Target, a DUF1476 domain-containing protein from Hyphomicrobiales: MSALKKRARALEDEFAYQQEFMFKAQARRNALLGLWAANTMHRPDGDAYARELAMADVGAPDGAFNRVRADLRSAGVDCPDEELRDRMVVMLKDVARDMRGY

Starting nanobody, numbered sequentially along its chain: QVQLQESGGGLVQAGGSLRLSCAASERLLSLDTMGWFRQGPGKEREFAAAIYFLNSRTYYADSVKGRFTISRDNDKNTVYLQMNSLKPDDTAVYYCAASTEILPEDPDDPDAYDYWGQGTQVTVSS

Predicted structure:
């Protein structure tokens, strides 16, 4: 196998790794959002709620955001869209840092 | 995919302590739950302890609660089982297990775990 083909395979492997990393980071971020939201709404089923949110973005852009927004509104919790988005950004940064270990 | 390697087993007198380690391979990025199971002579495999990565919640079998402590080191992809006040009944092969499921519903169910180590023998003499 030529040096060029070995290099192309290595780059493809790195791309797949980064896509898997981001997918898992987003699922963990959504689970953390669910734990926070369930606590804020005083739900007794926090782990179950978080588990459902972990995969809420699969096939549905903004699935976790939209679900948490709707549930918070139904529970009478005032959380503006911008505040919820900012929380999700911070959570994703923290999760990614923890997963990398630096 | 994920490979798990236990260490720290051995022979100890009753009342003594041991610390088991379980190192996971470099593909541990998505592991969210790790646990310890054990199988004593002539017994079925039973749950000992588990830790959820995401919220650090821990679970213990009643038979080890207060004596065993599960912990982790994220930087080393390693979990530990500190076993204190060991009894002859704690004699078993101890298995490390890992799951990629986020916050699994039944952390004491071996079917919740996708990856298993080879086991390490712990023998507690009277």
């Amino acid at each position: 196998m030529s040096a060029l083909k070995k290099r192309a395979r290595a780059l493809e492997d790195e791309f797949a790794y980064q896509q898997e990393f981001m997918f898992k980071a987003q699922a963990r971020r959504n689970a953390l959002l669910g734990l926070w939201a369930a606590n804020t709404m005083h739900r007794p089923d926090g782990d179950a709620y978080a588990r459902e949110l972990a995969m809420a973005d699969v096939g549905a852009p903004d699935g976790a955001f939209n679900r948490v927004r709707a549930d918070l509104r139904s529970a009478g919790v005032d959380c503006p869209d911008e505040e919820l988005r900012d929380r999700m950004v911070v959570m994703l940064k923290d999760v990614a840092r923890d997963m990398r270990g630096y | 995919q994920v490979q798990l390697q236990e260490s720290g087993g051995g022979l100890v007198q009753a009342g003594g302590s041991l610390r088991l380690s379980c190192a996971a391979s470099e593909r541990l990025l998505s592991l969210d739950t790790m646990g310890w199971f054990r199988q004593g002579p002539g017994k079925e495999r039973e749950f000992a302890a588990a830790i959820y990565f995401l919220n650090s919640r821990t679970y213990y079998a009643d038979s080890v609660k207060g004596r065993f402590t599960i912990s982790r080191d994220n930087d080393k992809n390693t979990v530990y089982l500190q076993m204190n006040s060991l009894k002859p009944d704690d004699t078993a092969v101890y298995y490390c297990a890992a799951s990629t499921e986020i916050l699994p519903e039944d952390p004491d169910d071996p079917d919740a775990y996708d990856y298993w180590g080879q086991g390490t023998q712990v023998t507690v003499s009277s």

The target site is mostly helical, mixing charged residues such as Lys24, Arg28, Asp47 and Arg51 with nonpolar ones such as Ala31, Leu32, Leu35 and Met99. Every structure and outcome here is computed, and none is measured. Each trial mutates the parent, the best nanobody so far, which changes only when a variant improves on it.

## Trial 1

Q: Is binding lost with Leu29 to Thr in CDR1?

A: No, it is predicted to hold. Leucine packs against target Met99, whereas the smaller threonine makes a backbone hydrogen bond to target Arg28. Binder Asp32 gains a salt bridge to target Lys24, so gains may offset losses.

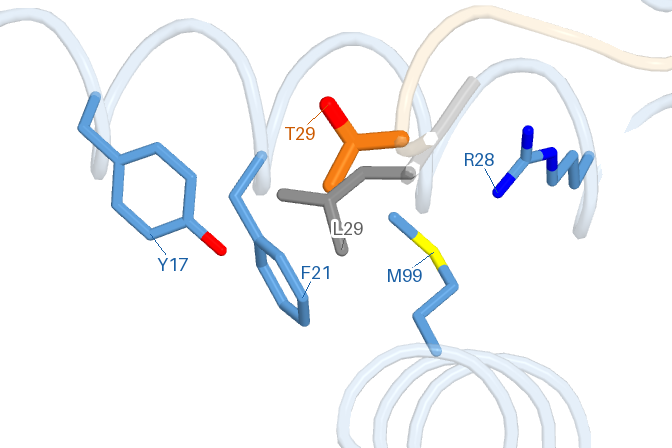
Leu29 to Thr near target Phe21, Arg28 and Met99, with the old side chain gray, the new one orange and target residues blue. In every panel, a dashed line is a polar contact in that particular model; a bond that most other predictions lack is treated as absent in the text.

## Trial 2

Q: Briefly, what is expected of Leu31 to Met in CDR1 with Arg57 to Lys in CDR2?

A: No real effect on binding is expected. Both side chains at 31 merely graze target Arg28, and lysine keeps the positive charge that pairs with target Asp47.

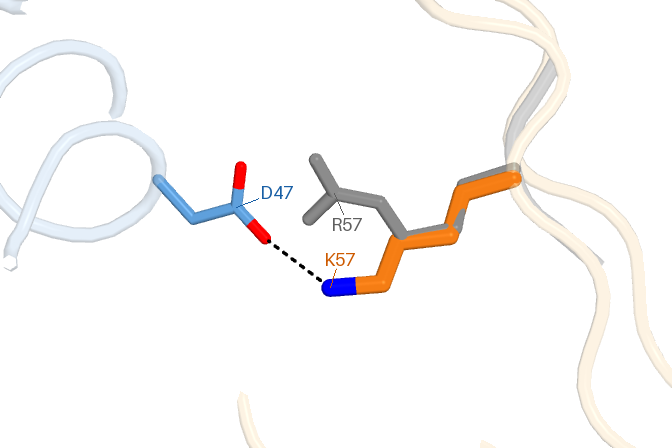
Arg57 to Lys beside target Asp47.

## Trial 3

Q: Does Phe53 to Leu in CDR2 gain or lose affinity?

A: Neither; predicted affinity is conserved. Neither side chain touches the target steadily. Binder Tyr59 picks up a hydrogen bond to target Asp47 and binder Leu103 leaves target Leu35, with little net effect.

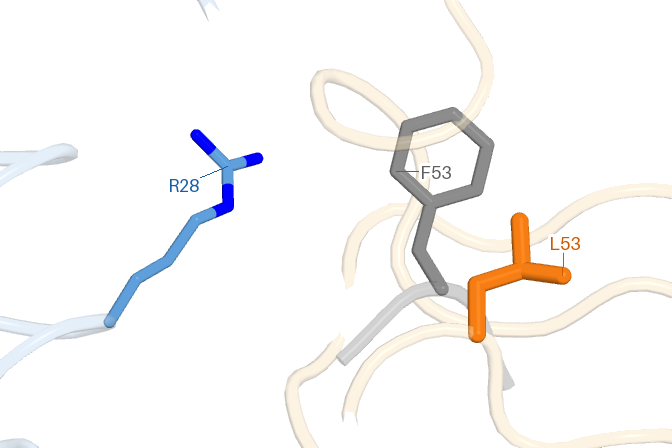
Phe53 to Leu, shown with target Arg28.

## Trial 4

Q: Is binding lost with Pro104 to Trp in CDR3?

A: Yes, predicted binding falls sharply. Proline only brushes target Arg51, and the variant cannot be placed reliably on the target. Proline's rigid ring may shape the loop, or tryptophan may be too bulky.

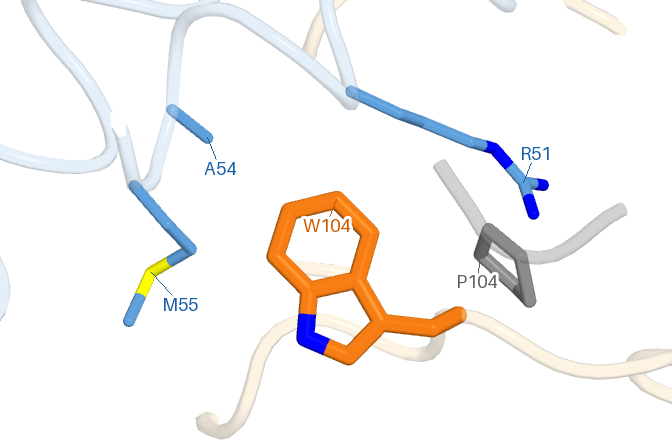
Pro104 to Trp near target Arg51, Ala54 and Met55.

## Trial 5

Q: What is the expected effect of Leu29 to Phe with Asp32 to Trp, both in CDR1?

A: Binding is expected to diminish greatly. In the parent, Leu29 rests on target Met99 and Asp32 forms a salt bridge with target Arg28. The variant has no trustworthy bound arrangement, and this trial cannot separate the two mutations.

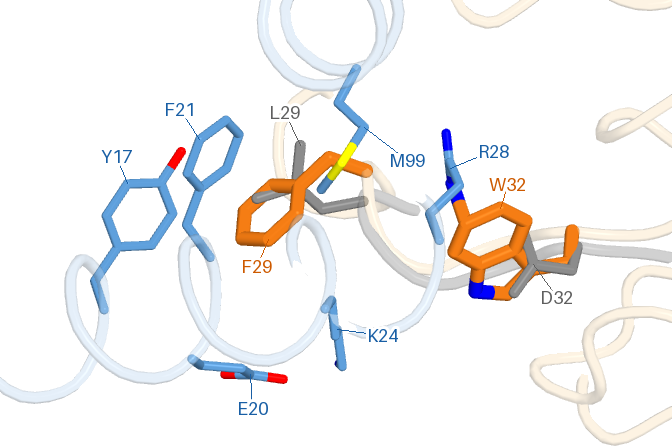
Leu29 to Phe and Asp32 to Trp near target Phe21, Lys24, Arg28 and Met99.

## Trial 6

Q: Does Leu54 to Tyr in CDR2 gain or lose affinity?

A: It loses predicted affinity. Leucine nestles against target Arg28, Ala31 and Leu32, while the tyrosine variant's position is uncertain. A longer ring with a polar tip probably fits this patch poorly.

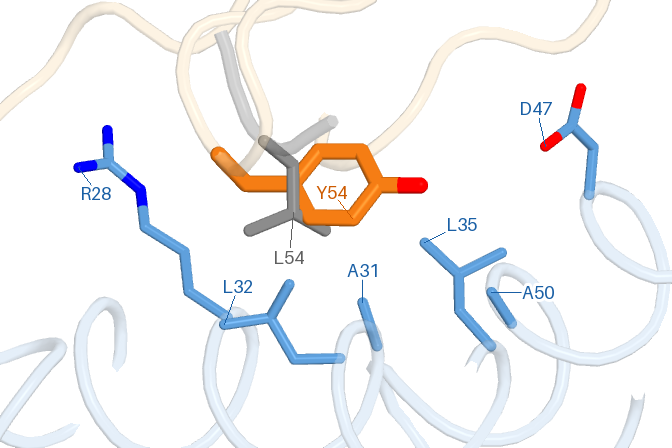
Leu54 to Tyr near target Arg28, Ala31 and Leu32.

## Trial 7

Q: Is binding lost with Arg57 to Lys alone?

A: No, modelled binding is preserved. Either positive side chain forms the salt bridge with target Asp47, so arginine's particular shape seems unnecessary.

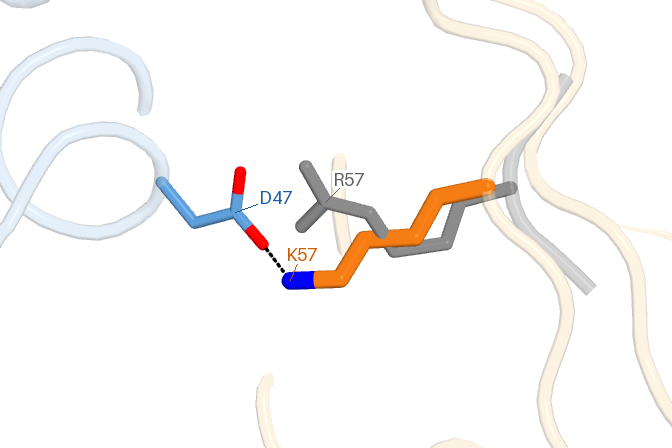
Arg57 to Lys facing target Asp47.

## Trial 8

Q: What should we expect from Asp32 to Leu with Arg57 to Asn?

A: Binding is expected to stay about level. Two salt bridges go: leucine instead packs on target Arg28, and asparagine hydrogen-bonds to target Asp47. New contacts from binder Tyr59 to target Asp47 and binder Ile102 to target Ala54 may compensate.

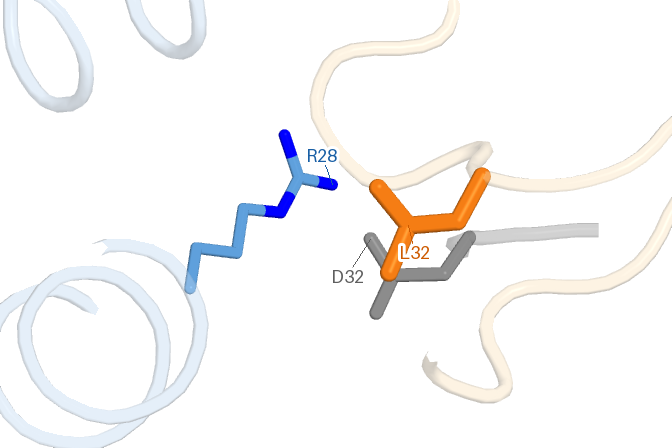
Asp32 to Leu beside target Arg28.

## Trial 9

Q: Does Glu105 to Arg in CDR3 gain or lose affinity?

A: Neither; computed affinity is about the same. Both side chains pack against target Arg51, although arginine brings a like charge close. Charge seems to matter little here.

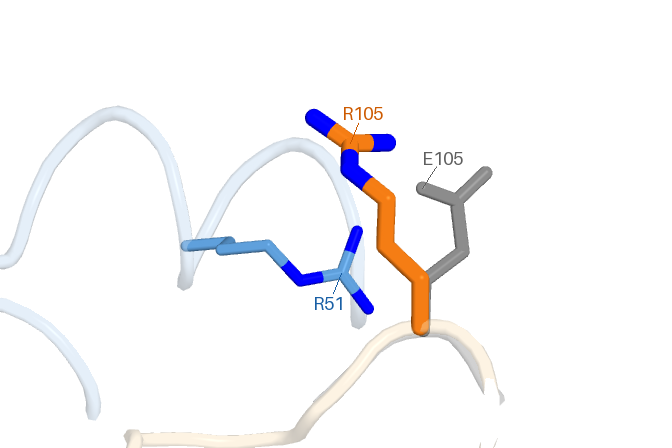
Glu105 to Arg beside target Arg51.

## Trial 10

Q: Is binding lost with Leu29 to Phe alone?

A: No, predicted binding improves, and this variant becomes the parent. Leucine packs only on target Met99; phenylalanine reaches target Tyr17, Glu20, Phe21, Met99 and Tyr102, and its backbone hydrogen-bonds to target Arg28. The broad ring probably fills this aromatic-rich patch better. Target Lys24 also gains a salt bridge from binder Asp32 and a backbone hydrogen bond with binder Thr100. In hindsight, Trp32 is the likely problem in trial 5.

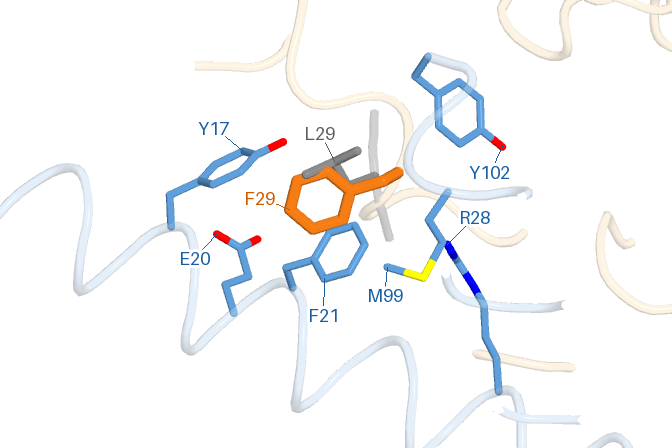
Leu29 to Phe among target Tyr17, Glu20, Phe21, Met99 and Tyr102.

## Trial 11

Q: In short, what is expected of Leu31 to Ile with Thr33 to Ala, both in CDR1?

A: They are expected to enhance binding, and both join Phe29 in the new parent. Position 31 keeps a backbone hydrogen bond to target Arg28, position 33 has no steady contact either way, and binder Ile102 now packs on target Ala54. These contacts hardly explain the gain, and neither mutation can be credited alone.

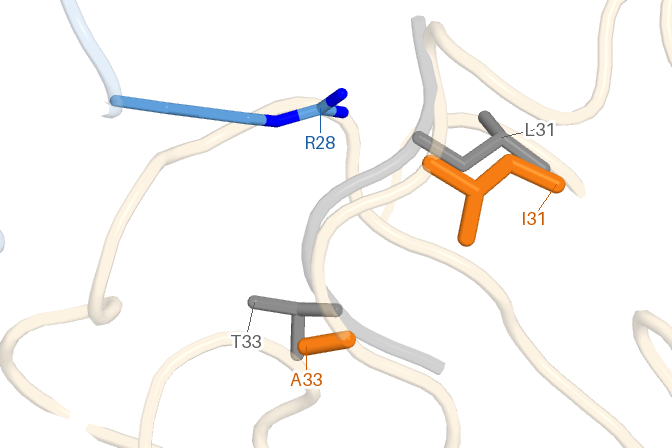
Leu31 to Ile and Thr33 to Ala, shown with target Arg28.

## Trial 12

Q: Does reverting Phe29 to Leu gain or lose affinity?

A: It loses predicted affinity. Leucine keeps the backbone bond and touches target Tyr17 and Phe21, but gives up target Glu20, Met99 and Tyr102. Binder framework residue Arg72 also loses its hydrogen bond to target Tyr102. This supports the value of the ring's wider coverage.

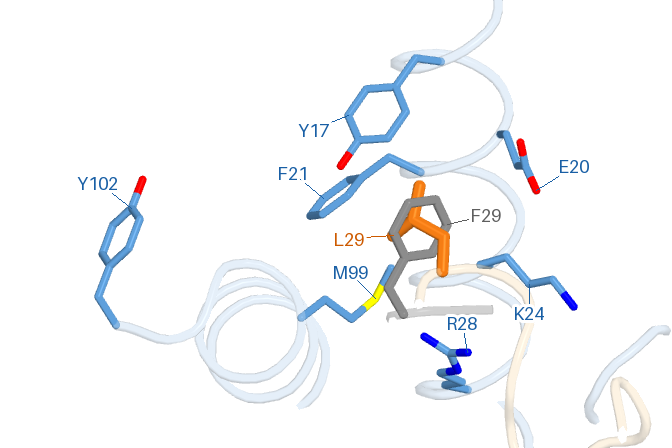
Phe29 to Leu among target Tyr17, Phe21, Met99 and Tyr102.

## Trial 13

Q: Is binding lost with Asp32 to Leu plus Arg57 to Leu?

A: Yes, modelled binding declines steeply. Salt bridges to target Lys24 and Arg28 give way to packing on Arg28, and Leu57 scarcely reaches target Asp47. Leucine at 32 is tolerated in trial 8, so the difference may lie in losing a polar partner for Asp47, or in this parent relying more on Asp32.

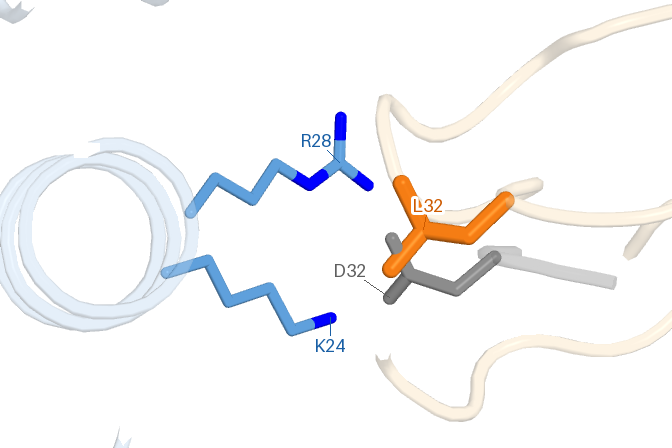
Asp32 to Leu near target Lys24 and Arg28.

## Trial 14

Q: What is the expected effect of Leu28 to Lys in CDR1 with Asn55 to Trp in CDR2?

A: Binding is expected to diminish. Lysine loses leucine's packing on target Tyr102, while tryptophan trades a hydrogen bond to target Asp47 for packing on target Leu32 and Leu35. The new nonpolar contact apparently cannot cover the losses, though either mutation could be responsible.

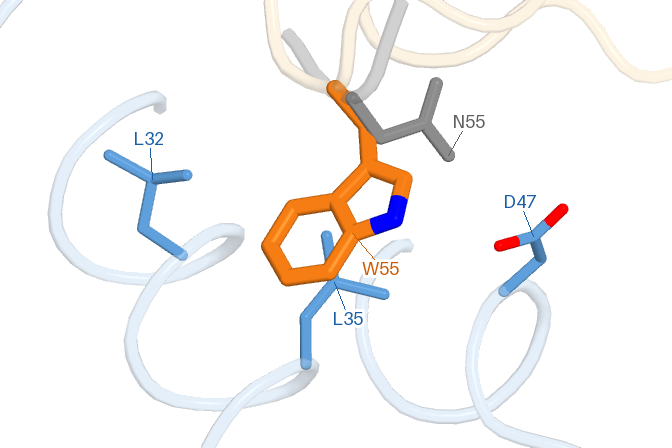
Asn55 to Trp near target Leu32, Leu35 and Asp47.

## Trial 15

Q: Does Arg57 to Phe, with Leu103 to Met in CDR3, gain or lose affinity?

A: It loses computed affinity. Phenylalanine cannot form the salt bridge and only skims target Asp47. Methionine keeps the backbone hydrogen bond to target Arg51 and adds packing on target Asp47 and Ala50. The missing charge pair is a plausible cause, but is not isolated.

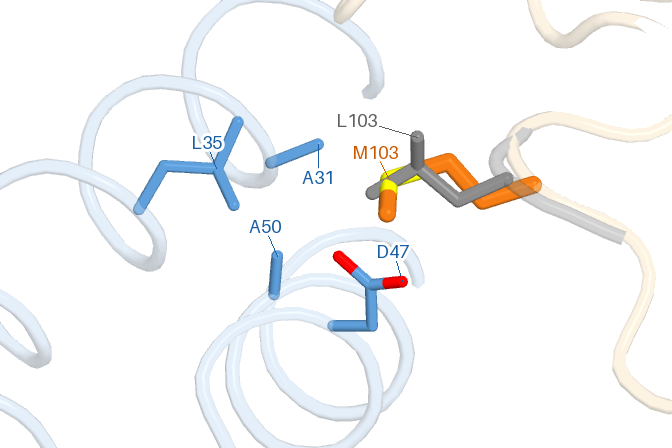
Leu103 to Met near target Leu35, Asp47 and Ala50.

## Trial 16

Q: Is binding lost with Asp32 to Tyr?

A: Yes, predicted binding drops a long way. Tyrosine packs on target Arg28 but forfeits the salt bridges to it and to target Lys24. Binder Ile31 loses its backbone bond and binder Arg57 its salt bridge, suggesting that the bulky ring also unsettles the wider interface.

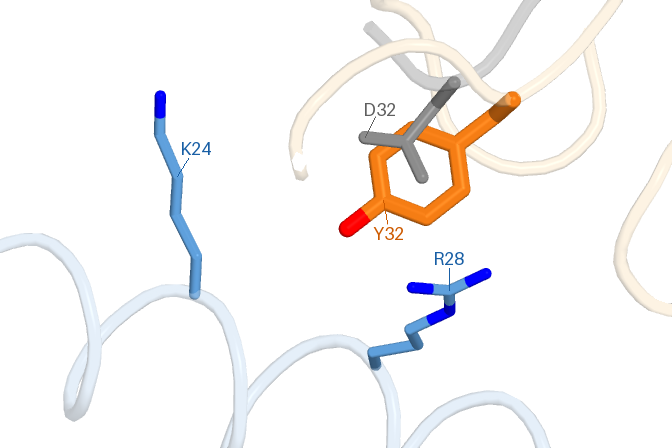
Asp32 to Tyr near target Lys24 and Arg28.

## Trial 17

Q: What should we expect from Leu103 to His?

A: Much weaker binding is expected. Histidine keeps the backbone bond to target Arg51, packs on target Leu35 and Asp47, and hydrogen-bonds to Asp47, while binder Arg72 loses its bond to target Tyr102. The contacts do not explain so large a drop; burying a polar ring may be costly.

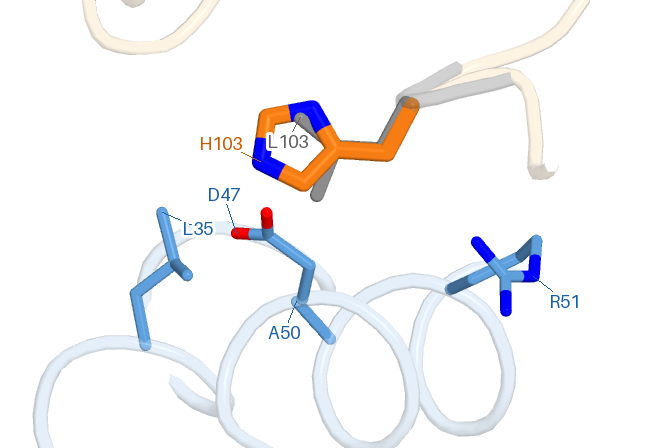
Leu103 to His near target Leu35, Asp47, Ala50 and Arg51.

## What this target wants

The best design comes from trial 11 and carries Leu29 to Phe, Leu31 to Ile and Thr33 to Ala. It is predicted to bind far better than the start, with moderate confidence in the modelled interface.

Final sequence: QVQLQESGGGLVQAGGSLRLSCAASERLFSIDAMGWFRQGPGKEREFAAAIYFLNSRTYYADSVKGRFTISRDNDKNTVYLQMNSLKPDDTAVYYCAASTEILPEDPDDPDAYDYWGQGTQVTVSS

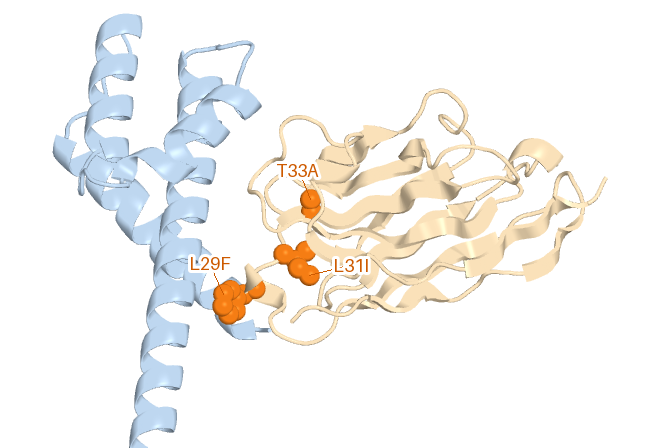
The final complex, with the target pale blue, the binder pale orange and side chains that differ from the start as orange spheres.

In CDR1, the predictions favor phenylalanine at 29 against target Tyr17, Phe21, Met99 and Tyr102, the Ile31 and Ala33 pair, and a small acidic residue at 32 to meet target Lys24 and Arg28. In CDR2, they favor leucine at 54 and a positive or polar residue at 57 facing target Asp47. In CDR3, they favor keeping Leu103 and Pro104 beside target Arg51. Binder Leu28 and Asn55 seem worth retaining, though they are only tested together, while positions 53 and 105 tolerate the mutations tried.

The predictions argue against bulky aromatics at 32, 54 and 104, histidine at 103 and, less certainly, nonpolar residues at 57. Extra contacts do not reliably improve predicted binding, especially when they replace polar pairings.